# Side-chain swaps in a minibinder against a bacterial aminopeptidase

The target is a bacterial aminopeptidase.

Target sequence: MEPAQDRTIIPADYPELKQLVWSRDPLRPIPAEEAFSIYERNWRFVDERGLTRREADLIEDLARAFGGGVMLKSR

Starting binder sequence: NNLSAAELREKRRLEKLIAILKAIMADLIAAGYREVSKGEWENPPGVSSLPRELTDGGMSATELFNEAYRKIAAAERKLKKYQ

A model of the two together, with the target as the first chain:
């Protein structure tokens, strides 16, 4: 079992993240901390209402692991 | 306009992709990336690579901008189905 902070994330599994990494291979795993940074820096493009439960849960886990329970939302 | 739920989701996905691509290009242009000849882009002075969050580390500015424009054109063509 992989600890949350050491977890790698496959962007193809998460619709909003996949779109944010349009210039990368969506099947290539990225570190969880990098996924958090991508969400934080690009939050203006994330459709919060349309998040799948799986992606919403991921984002909460990332904020807990790397943001002290909060995400700084870029405008 | 009588799009199915699936068609509306695809339309919105394509529109959002175009917005993301345009915003990223605008940010890079504001940071000093410039088109120095047709389809050829140059980094700002003192900058040797694109921000890491934009690429897996092998893409040039020329490649990124050309790919962004290509994806915008493709998305615009697909959006014609939903007019």
């Amino acid at each position: 079992m992989e600890p949350a902070q050491d977890r790698t994330i496959i962007p193809a599994d998460y619709p909003e993240l996949k779109q944010l990494v349009w210039s990368r291979d969506p099947l290539r795993p990225i570190p969880a901390e990098e996924a958090f940074s991508i969400y934080e820096r690009n939050w203006r493009f994330v459709d919060e209402r349309g998040l799948t439960r799986r992606e919403a849960d991921l984002i909460e886990d990332l904020a807990r692991a790397f943001g002290g329970g909060v995400m700084l939302k870029s405008r | 306009n009588n799009l199915s739920a699936a068609e509306l989701r695809e339309k919105r996905r394509l529109e959002k992709l175009i917005a993301i691509l345009k915003a990223i290009m605008a940010d890079l242009i504001a940071a000093g990336y410039r088109e120095v000849s047709k389809g050829e882009w140059e980094n700002p002075p003192g900058v040797s690579s694109l921000p890491r969050e934009l690429t897996d580390g092998g893409m040039s500015a020329t490649e990124l901008f050309n790919e962004a424009y290509r994806k915008i054109a493709a998305a615009e063509r697909k959006l014609k189905k939903y007019q």

Every structure and effect described here comes from computational prediction rather than measurement.

## R13N + D27E

For binding to the target, R13N + D27E is predicted to be beneficial. Both swaps lie in the binder's first helix. Asn13 keeps the backbone hydrogen bond that Arg13 makes with target Gln19, and Glu27, one methylene longer than Asp27, keeps the salt bridge to target Arg44. Elsewhere, binder Ile24 comes to rest against target Phe45, while binder Glu53 loses a backbone hydrogen bond to target Arg24. The longer acid may let the helix settle more comfortably, but neither swap can be credited alone. This mutant becomes the working design.

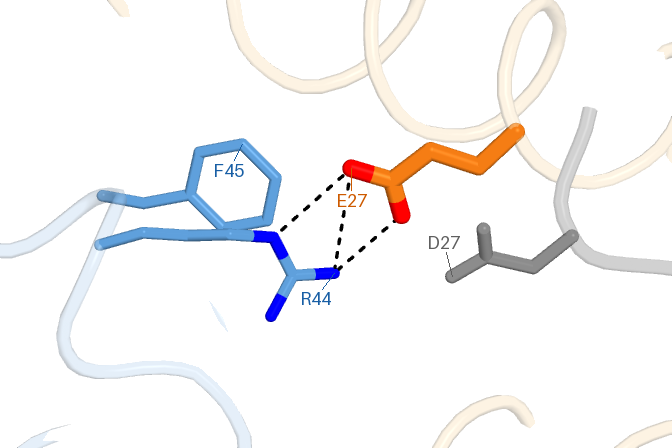
The D27E swap near target Arg44 and Phe45, with the old side chain in gray, the new one in orange and target residues in blue. These views use one predicted model apiece and draw its polar contacts as dashes; the text counts only contacts that most of the models share.

## I24Y

In the presence of I24Y, predicted binding to the target appears diminished. On the binder's first helix, Ile24 lies against target Trp22 and Phe45. Tyrosine keeps the tryptophan contact and forms hydrogen bonds to target Asn42 and the backbone of target Leu20, but gives up the phenylalanine. Its ring is probably too bulky for this site, a cost the new bonds do not repay. The swap is dropped.

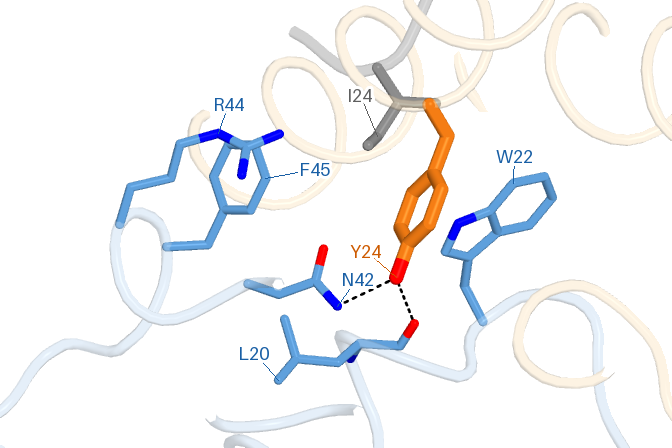
The I24Y swap with target Leu20, Trp22, Asn42, Arg44 and Phe45.

## L17V + L54V

Binding after L17V + L54V is predicted to be weaker. In the binder's first helix, Leu17 reaches target Trp22, whereas the shorter Val17 only grazes target Gln19. In the binder's loop, Val54 preserves the backbone hydrogen bond from Leu54 to target Ser23. Binder Arg52 gains a salt bridge to target Glu34, but binder Asn13 loses its bond to target Gln19 and binder Ile24 parts from target Phe45. Lost nonpolar contact is a plausible cause, though either swap could be responsible. Neither is kept.

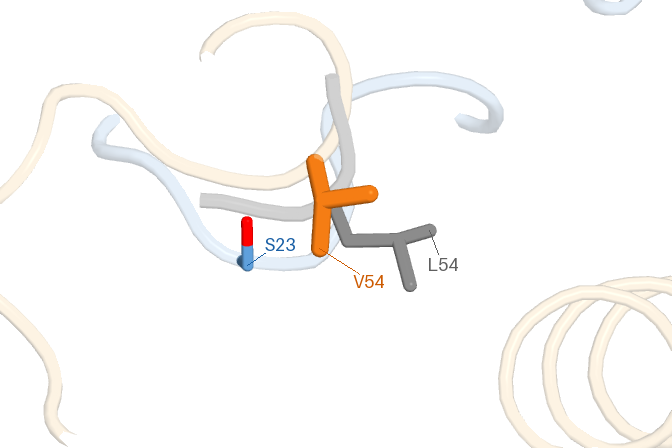
The L54V swap beside target Ser23.

## L54Q + M59T

For binding to the target, L54Q + M59T is computed to be harmful. Both positions are in the binder's loop. Gln54 retains the backbone bond to target Ser23 and adds a hydrogen bond to target Trp22, and binder Glu53 regains its backbone bond to target Arg24. Binder Met59 brushes target Ser23, while Thr59 makes no lasting contact. Exchanging nonpolar side chains for polar ones may unsettle the loop, but the contacts give no clear explanation. The working design is unchanged.

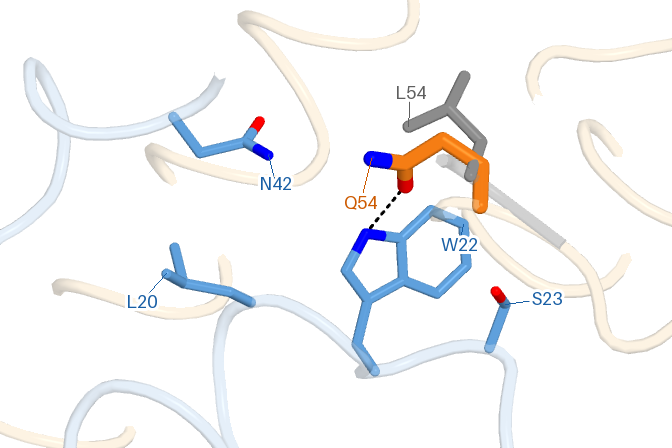
The L54Q swap with target Leu20, Trp22, Ser23 and Asn42.

## N13I + E53Q

With N13I + E53Q present, modelled binding appears unaffected. On the binder's first helix, Ile13 makes the same hydrogen bond to target Gln19 as Asn13, as a bond through the backbone allows. In the binder's loop, neutral Gln53 still lies against target Arg41, but trades the salt bridge with it for a backbone bond to target Arg24. Binder Arg12 also pairs with target Asp47. These changes may offset one another or simply matter little. The mutant is not carried forward.

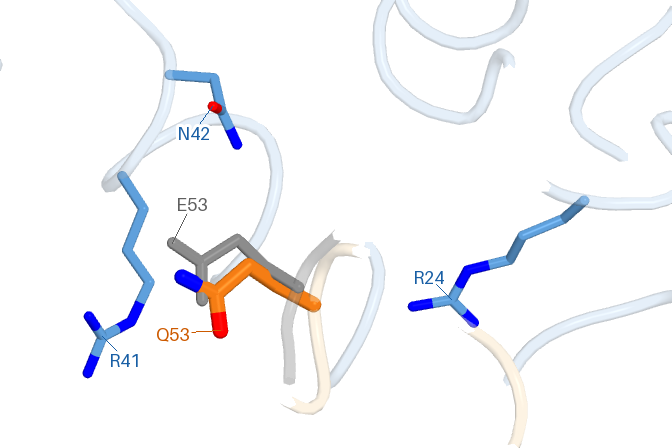
The E53Q swap with target Arg24, Arg41 and Asn42.

## M59V

Predicted binding after M59V is weaker. The light touch of binder Met59 on target Ser23 disappears with valine, while target Arg24 gains a backbone hydrogen bond from binder Glu53 and a salt bridge from binder Asp56. These contacts do not account for the decline. Since the mutant containing Thr59 also fares worse, the loop may prefer long, flexible methionine to a short, branched residue. Met59 stays.

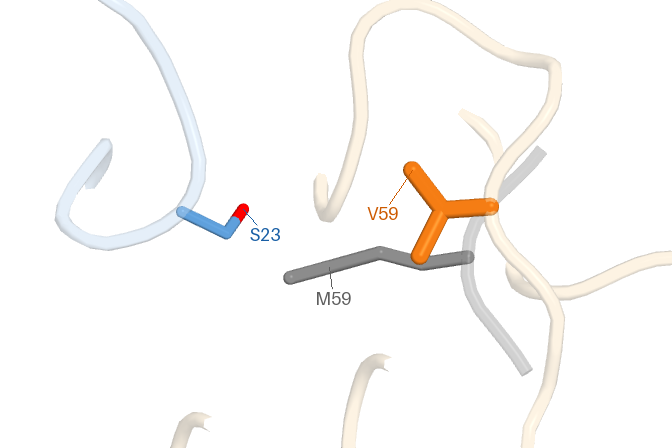
The M59V swap beside target Ser23.

## L17V + E27I

For binding to the target, L17V + E27I is predicted to be very harmful. In the working design, these first-helix positions supply the contact of Leu17 with target Trp22 and the salt bridge from Glu27 to target Arg44. The mutant cannot be placed reliably on the target, so its contacts are unknown. Shortening a nonpolar side chain while removing an arginine's charge partner may weaken separate anchors along the helix. Both swaps are discarded.

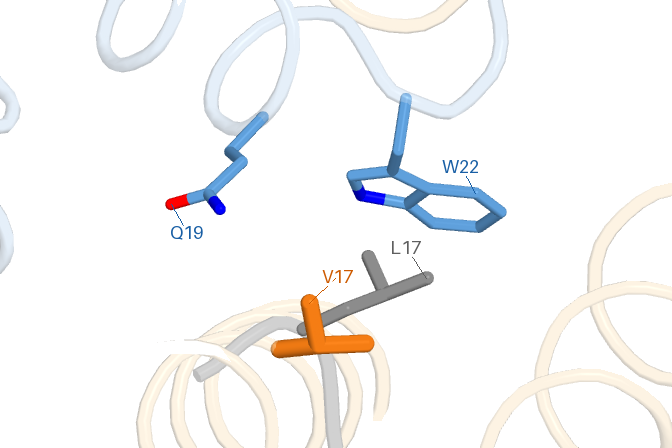
The L17V swap with target Gln19 and Trp22.

## E53Q

In the presence of E53Q alone, predicted binding appears essentially unchanged. Glutamine is about the size of glutamate but has no charge, so this binder loop residue continues to lean on target Arg41 without forming a salt bridge. Together with N13I + E53Q, the result suggests that this charge pair contributes little, as is common where water competes for charged groups. The working design keeps Glu53.

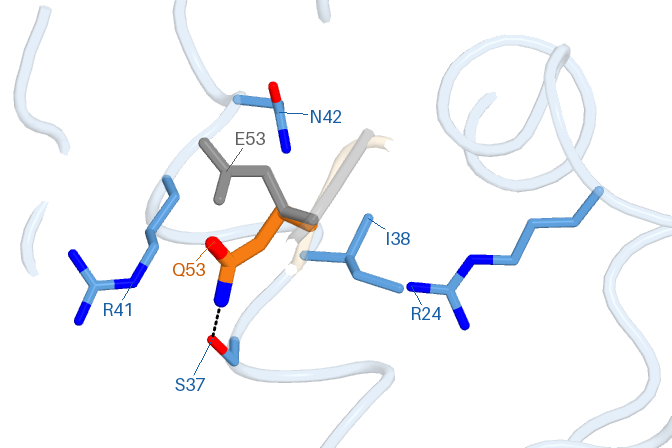
The E53Q swap with target Arg24, Ser37, Ile38, Arg41 and Asn42.

## L21I

Binding after L21I is predicted to be much stronger. Leucine and isoleucine at this position in the binder's first helix both press against target Trp22. Around them, binder Glu53 recovers its backbone bond to target Arg24, and Lys71 in the binder's second helix exchanges its packing against the tryptophan for a hydrogen bond to that residue's backbone.

The two side chains are isomers, which points to shape as the explanation. Isoleucine branches at the beta carbon, nearer the backbone, and may fit the indole ring more closely. This mutant becomes the working design.

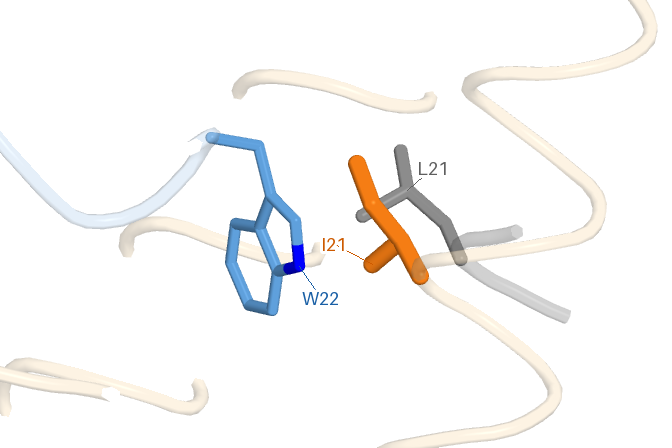
The L21I swap beside target Trp22.

## I20V

For binding to the target, I20V is expected to be harmful. Ile20, on the binder's first helix, rests against target Phe45, and valine does so too. Valine has the same beta branching with one carbon fewer, so it probably covers the aromatic surface less fully. A contact can persist and still be a poorer one. Ile20 is retained.

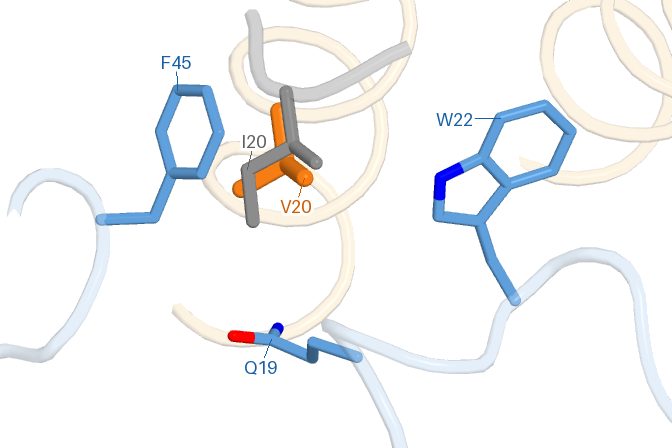
The I20V swap with target Gln19, Trp22 and Phe45.

## I21V

In the presence of I21V, computed binding appears unaffected. Binder Val21 meets target Trp22 as Ile21 does, and binder Lys71 again lies against that tryptophan. The same trimming that is costly at binder position 20 is tolerated here. Because valine matches isoleucine while leucine falls well behind, beta branching seems to matter more than size at position 21. The working design keeps Ile21.

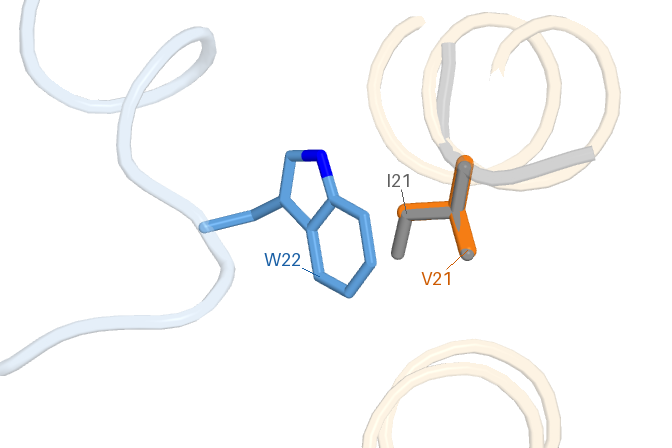
The I21V swap beside target Trp22.

## A68Y

Predicted binding after A68Y is far weaker. Ala68, on the binder's second helix, sits directly against target Trp22, and with tyrosine in its place no dependable arrangement of the complex emerges. Where a methyl group already reaches the target, there is often little spare room. The large phenol ring likely crowds out the tryptophan or disturbs the binder's own helices. The swap is rejected.

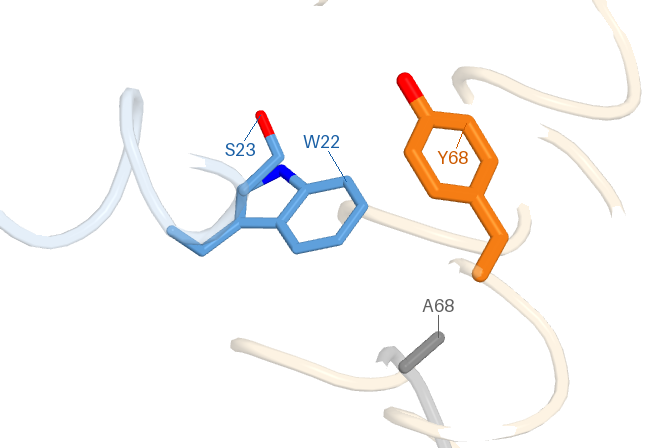
The A68Y swap with target Trp22 and Ser23.

## K16H

For binding to the target, K16H is predicted to be inconsequential. From the binder's first helix, Lys16 forms a salt bridge with target Glu16, lies along target Gln19 and donates a hydrogen bond to the backbone of target Phe45. Histidine preserves all but the salt bridge, although binder Ile24 also slips away from target Trp22. The charge pair thus seems dispensable when another polar side chain fills the site. Lys16 remains.

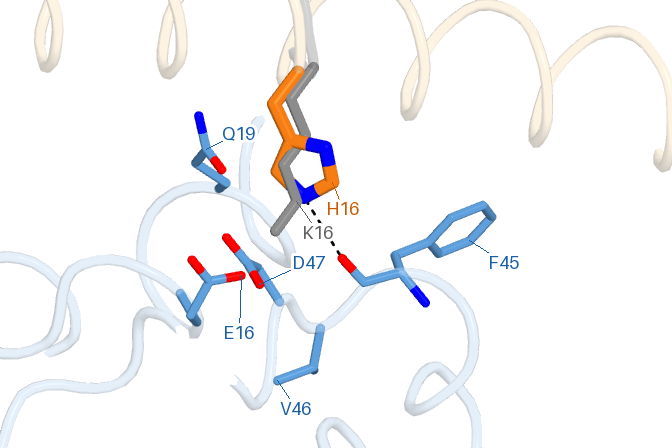
The K16H swap with target Glu16, Gln19, Phe45, Val46 and Asp47.

## I21R + E27I

With I21R + E27I present, modelled binding appears greatly diminished. The binder's first helix gives up both the isoleucine that meets target Trp22 and the glutamate that pairs with target Arg44, and the resulting complex is too uncertain to interpret. A long, charged side chain now occupies a nonpolar site, and a nonpolar one occupies a charged site. Both mutants containing E27I fare very poorly, which casts suspicion on that swap without isolating it. Neither swap is kept.

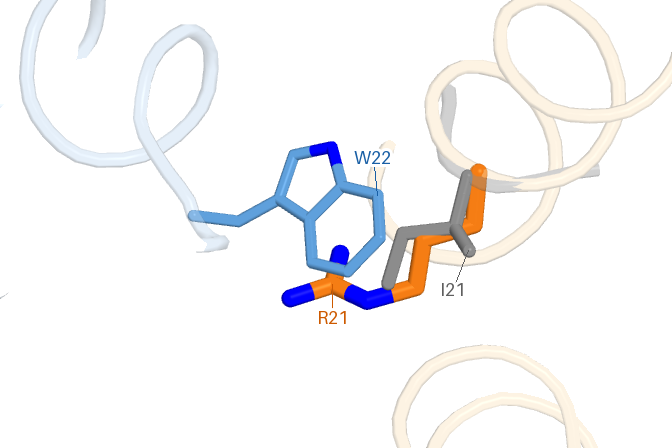
The I21R swap beside target Trp22.

## I20V + D56M

Binding after I20V + D56M is computed to be weaker. Binder Val20 again keeps contact with target Phe45. In the binder's loop, Asp56 lies against target Arg24 and forms a salt bridge with target Arg28. Met56 loses that bridge, spreads over target Val21, Arg24 and Ile38, and makes a backbone bond to target Arg24 as binder Glu53 loses its own. Since I20V is unfavorable alone, the result shows only that D56M does not rescue it. The working design stands.

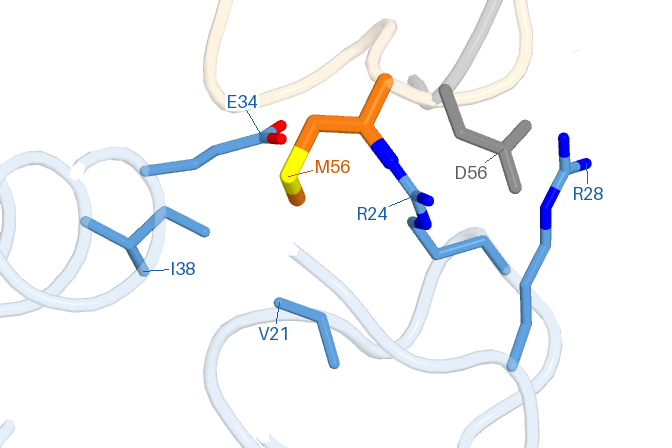
The D56M swap with target Val21, Arg24, Arg28, Glu34 and Ile38.

## K16L

For binding to the target, K16L is predicted to be harmful. Binder Leu16 touches target Phe45, but lacks lysine's hydrogen bond to that residue's backbone, its contact with target Gln19 and its salt bridge to target Glu16. Binder Asp56 gains a salt bridge to target Arg24 and a bond to the backbone of target Asp25, while binder Lys71 shifts from hydrogen bonding to packing with target Trp22. Given that histidine is tolerated, lost polarity is a likelier cause than lost charge. The swap is dropped.

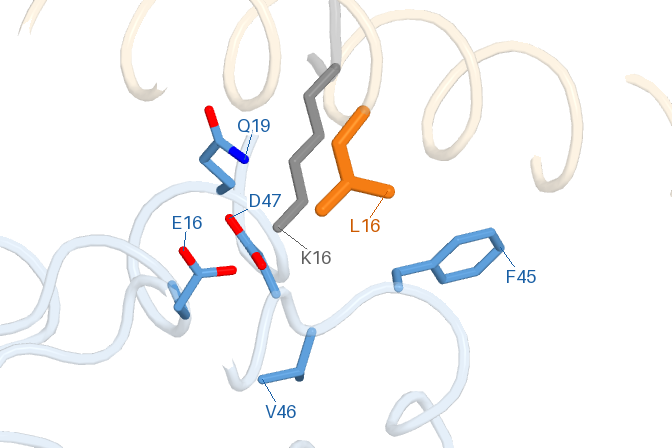
The K16L swap with target Glu16, Gln19, Phe45, Val46 and Asp47.

## I24A

In the presence of I24A, predicted binding appears enhanced. Binder Ile24 contacts target Trp22 and Phe45, whereas alanine only skims the tryptophan. Its neighbors on the first helix gain instead: binder Ala19 meets target Phe45, binder Ile20 reaches target Leu20, and binder Glu27 adds a salt bridge to target Arg41. In exchange, binder Lys16 loses contact with target Gln19, and binder Lys16 and Lys71 lose their bonds to the target's backbone.

A small residue may let the helix seat more closely, which also fits the poor showing of tyrosine here. This mutant becomes the working design.

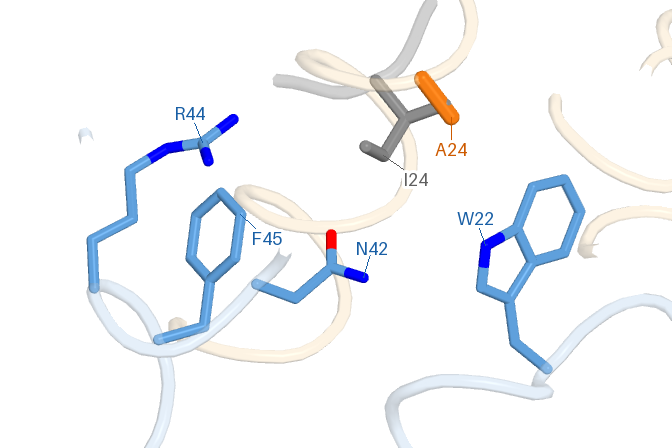
The I24A swap with target Trp22, Asn42, Arg44 and Phe45.

## I20N

Predicted binding after I20N is much weaker. Binder Ile20 now spans target Gln19, Leu20 and Phe45, and asparagine keeps only the last. Salt bridges from binder Lys16, Glu27 and Asp56 to target Glu16, Arg44 and Arg24, respectively, also vanish. Binder Arg12 pairs with target Asp47 but comes up against the like-charged target Arg49. A polar amide is costly to bury and probably disrupts the seating of the helix on this largely nonpolar patch. Ile20 stays.

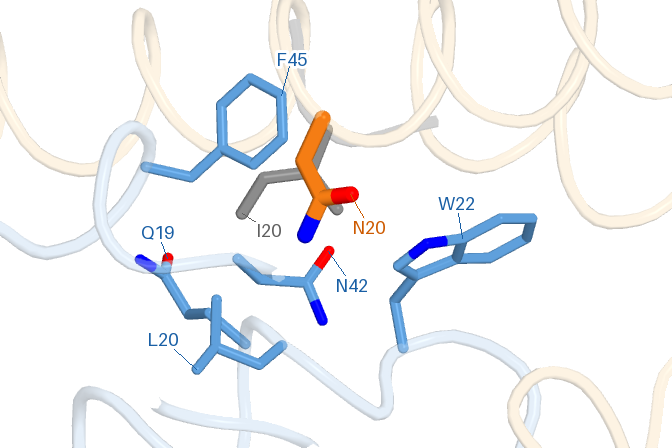
The I20N swap with target Gln19, Leu20, Trp22, Asn42 and Phe45.

## N13M

For binding to the target, N13M is expected to be inconsequential. On the binder's first helix, Met13 retains the backbone hydrogen bond to target Gln19 and also lies against that residue, to no evident advantage. Arginine, asparagine, isoleucine and methionine all support this bond, suggesting that the position acts mainly through its backbone. The swap is not adopted.

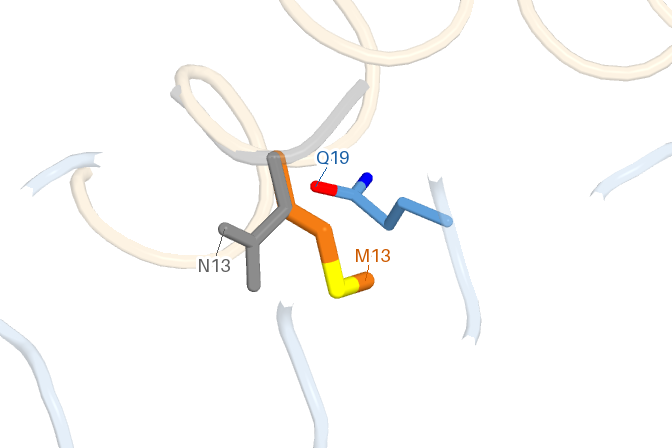
The N13M swap beside target Gln19.

## R13N + L21I + I24A + D27E

The best design in the series carries R13N + L21I + I24A + D27E. It is predicted to bind far better than the starting binder, and its interface is modelled with confidence.

Final binder sequence: NNLSAAELREKRNLEKLIAIIKAAMAELIAAGYREVSKGEWENPPGVSSLPRELTDGGMSATELFNEAYRKIAAAERKLKKYQ

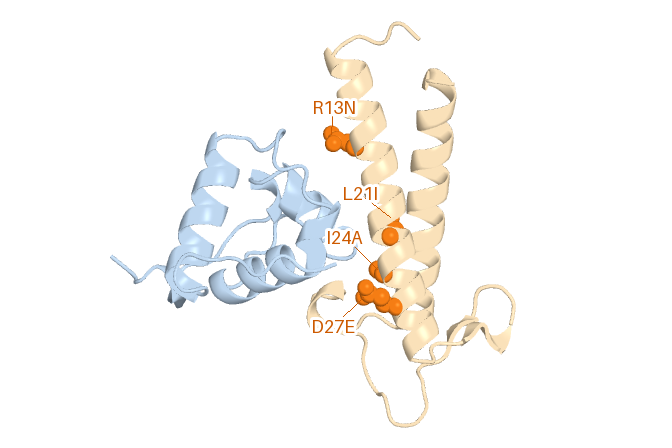
The whole final complex, with the target in pale blue, the binder in pale orange and the side chains that differ from the start as orange spheres.

## What this target wants from a binder

The predictions favor a close nonpolar fit around target Trp22 and Phe45. Binder Ile21, Leu64, Ala68 and Lys71 surround the tryptophan, while binder Lys16, Ala19, Ile20 and Ala23 meet the phenylalanine. Among the residues tried, binder position 20 does best with isoleucine, position 21 with beta-branched isoleucine or valine, and positions 24 and 68 with alanine.

Around this core, the favored design sets acids against the target's arginines: binder Glu27 with target Arg41 and Arg44, and binder Asp56 with target Arg24 and Arg28, although neither acid is tested alone. Binder position 16 prefers a polar residue such as lysine or histidine, position 53 accepts glutamate or glutamine, and position 13 tolerates varied side chains.

In the binder, the predictions argue against bulky rings at positions 24 and 68, a shorter or polar residue at 20, leucine at 16 or 21, and valine at 59. Replacing Leu17, Glu27 or Leu54, or placing arginine at 21, also calls for caution, though that evidence comes only from paired swaps.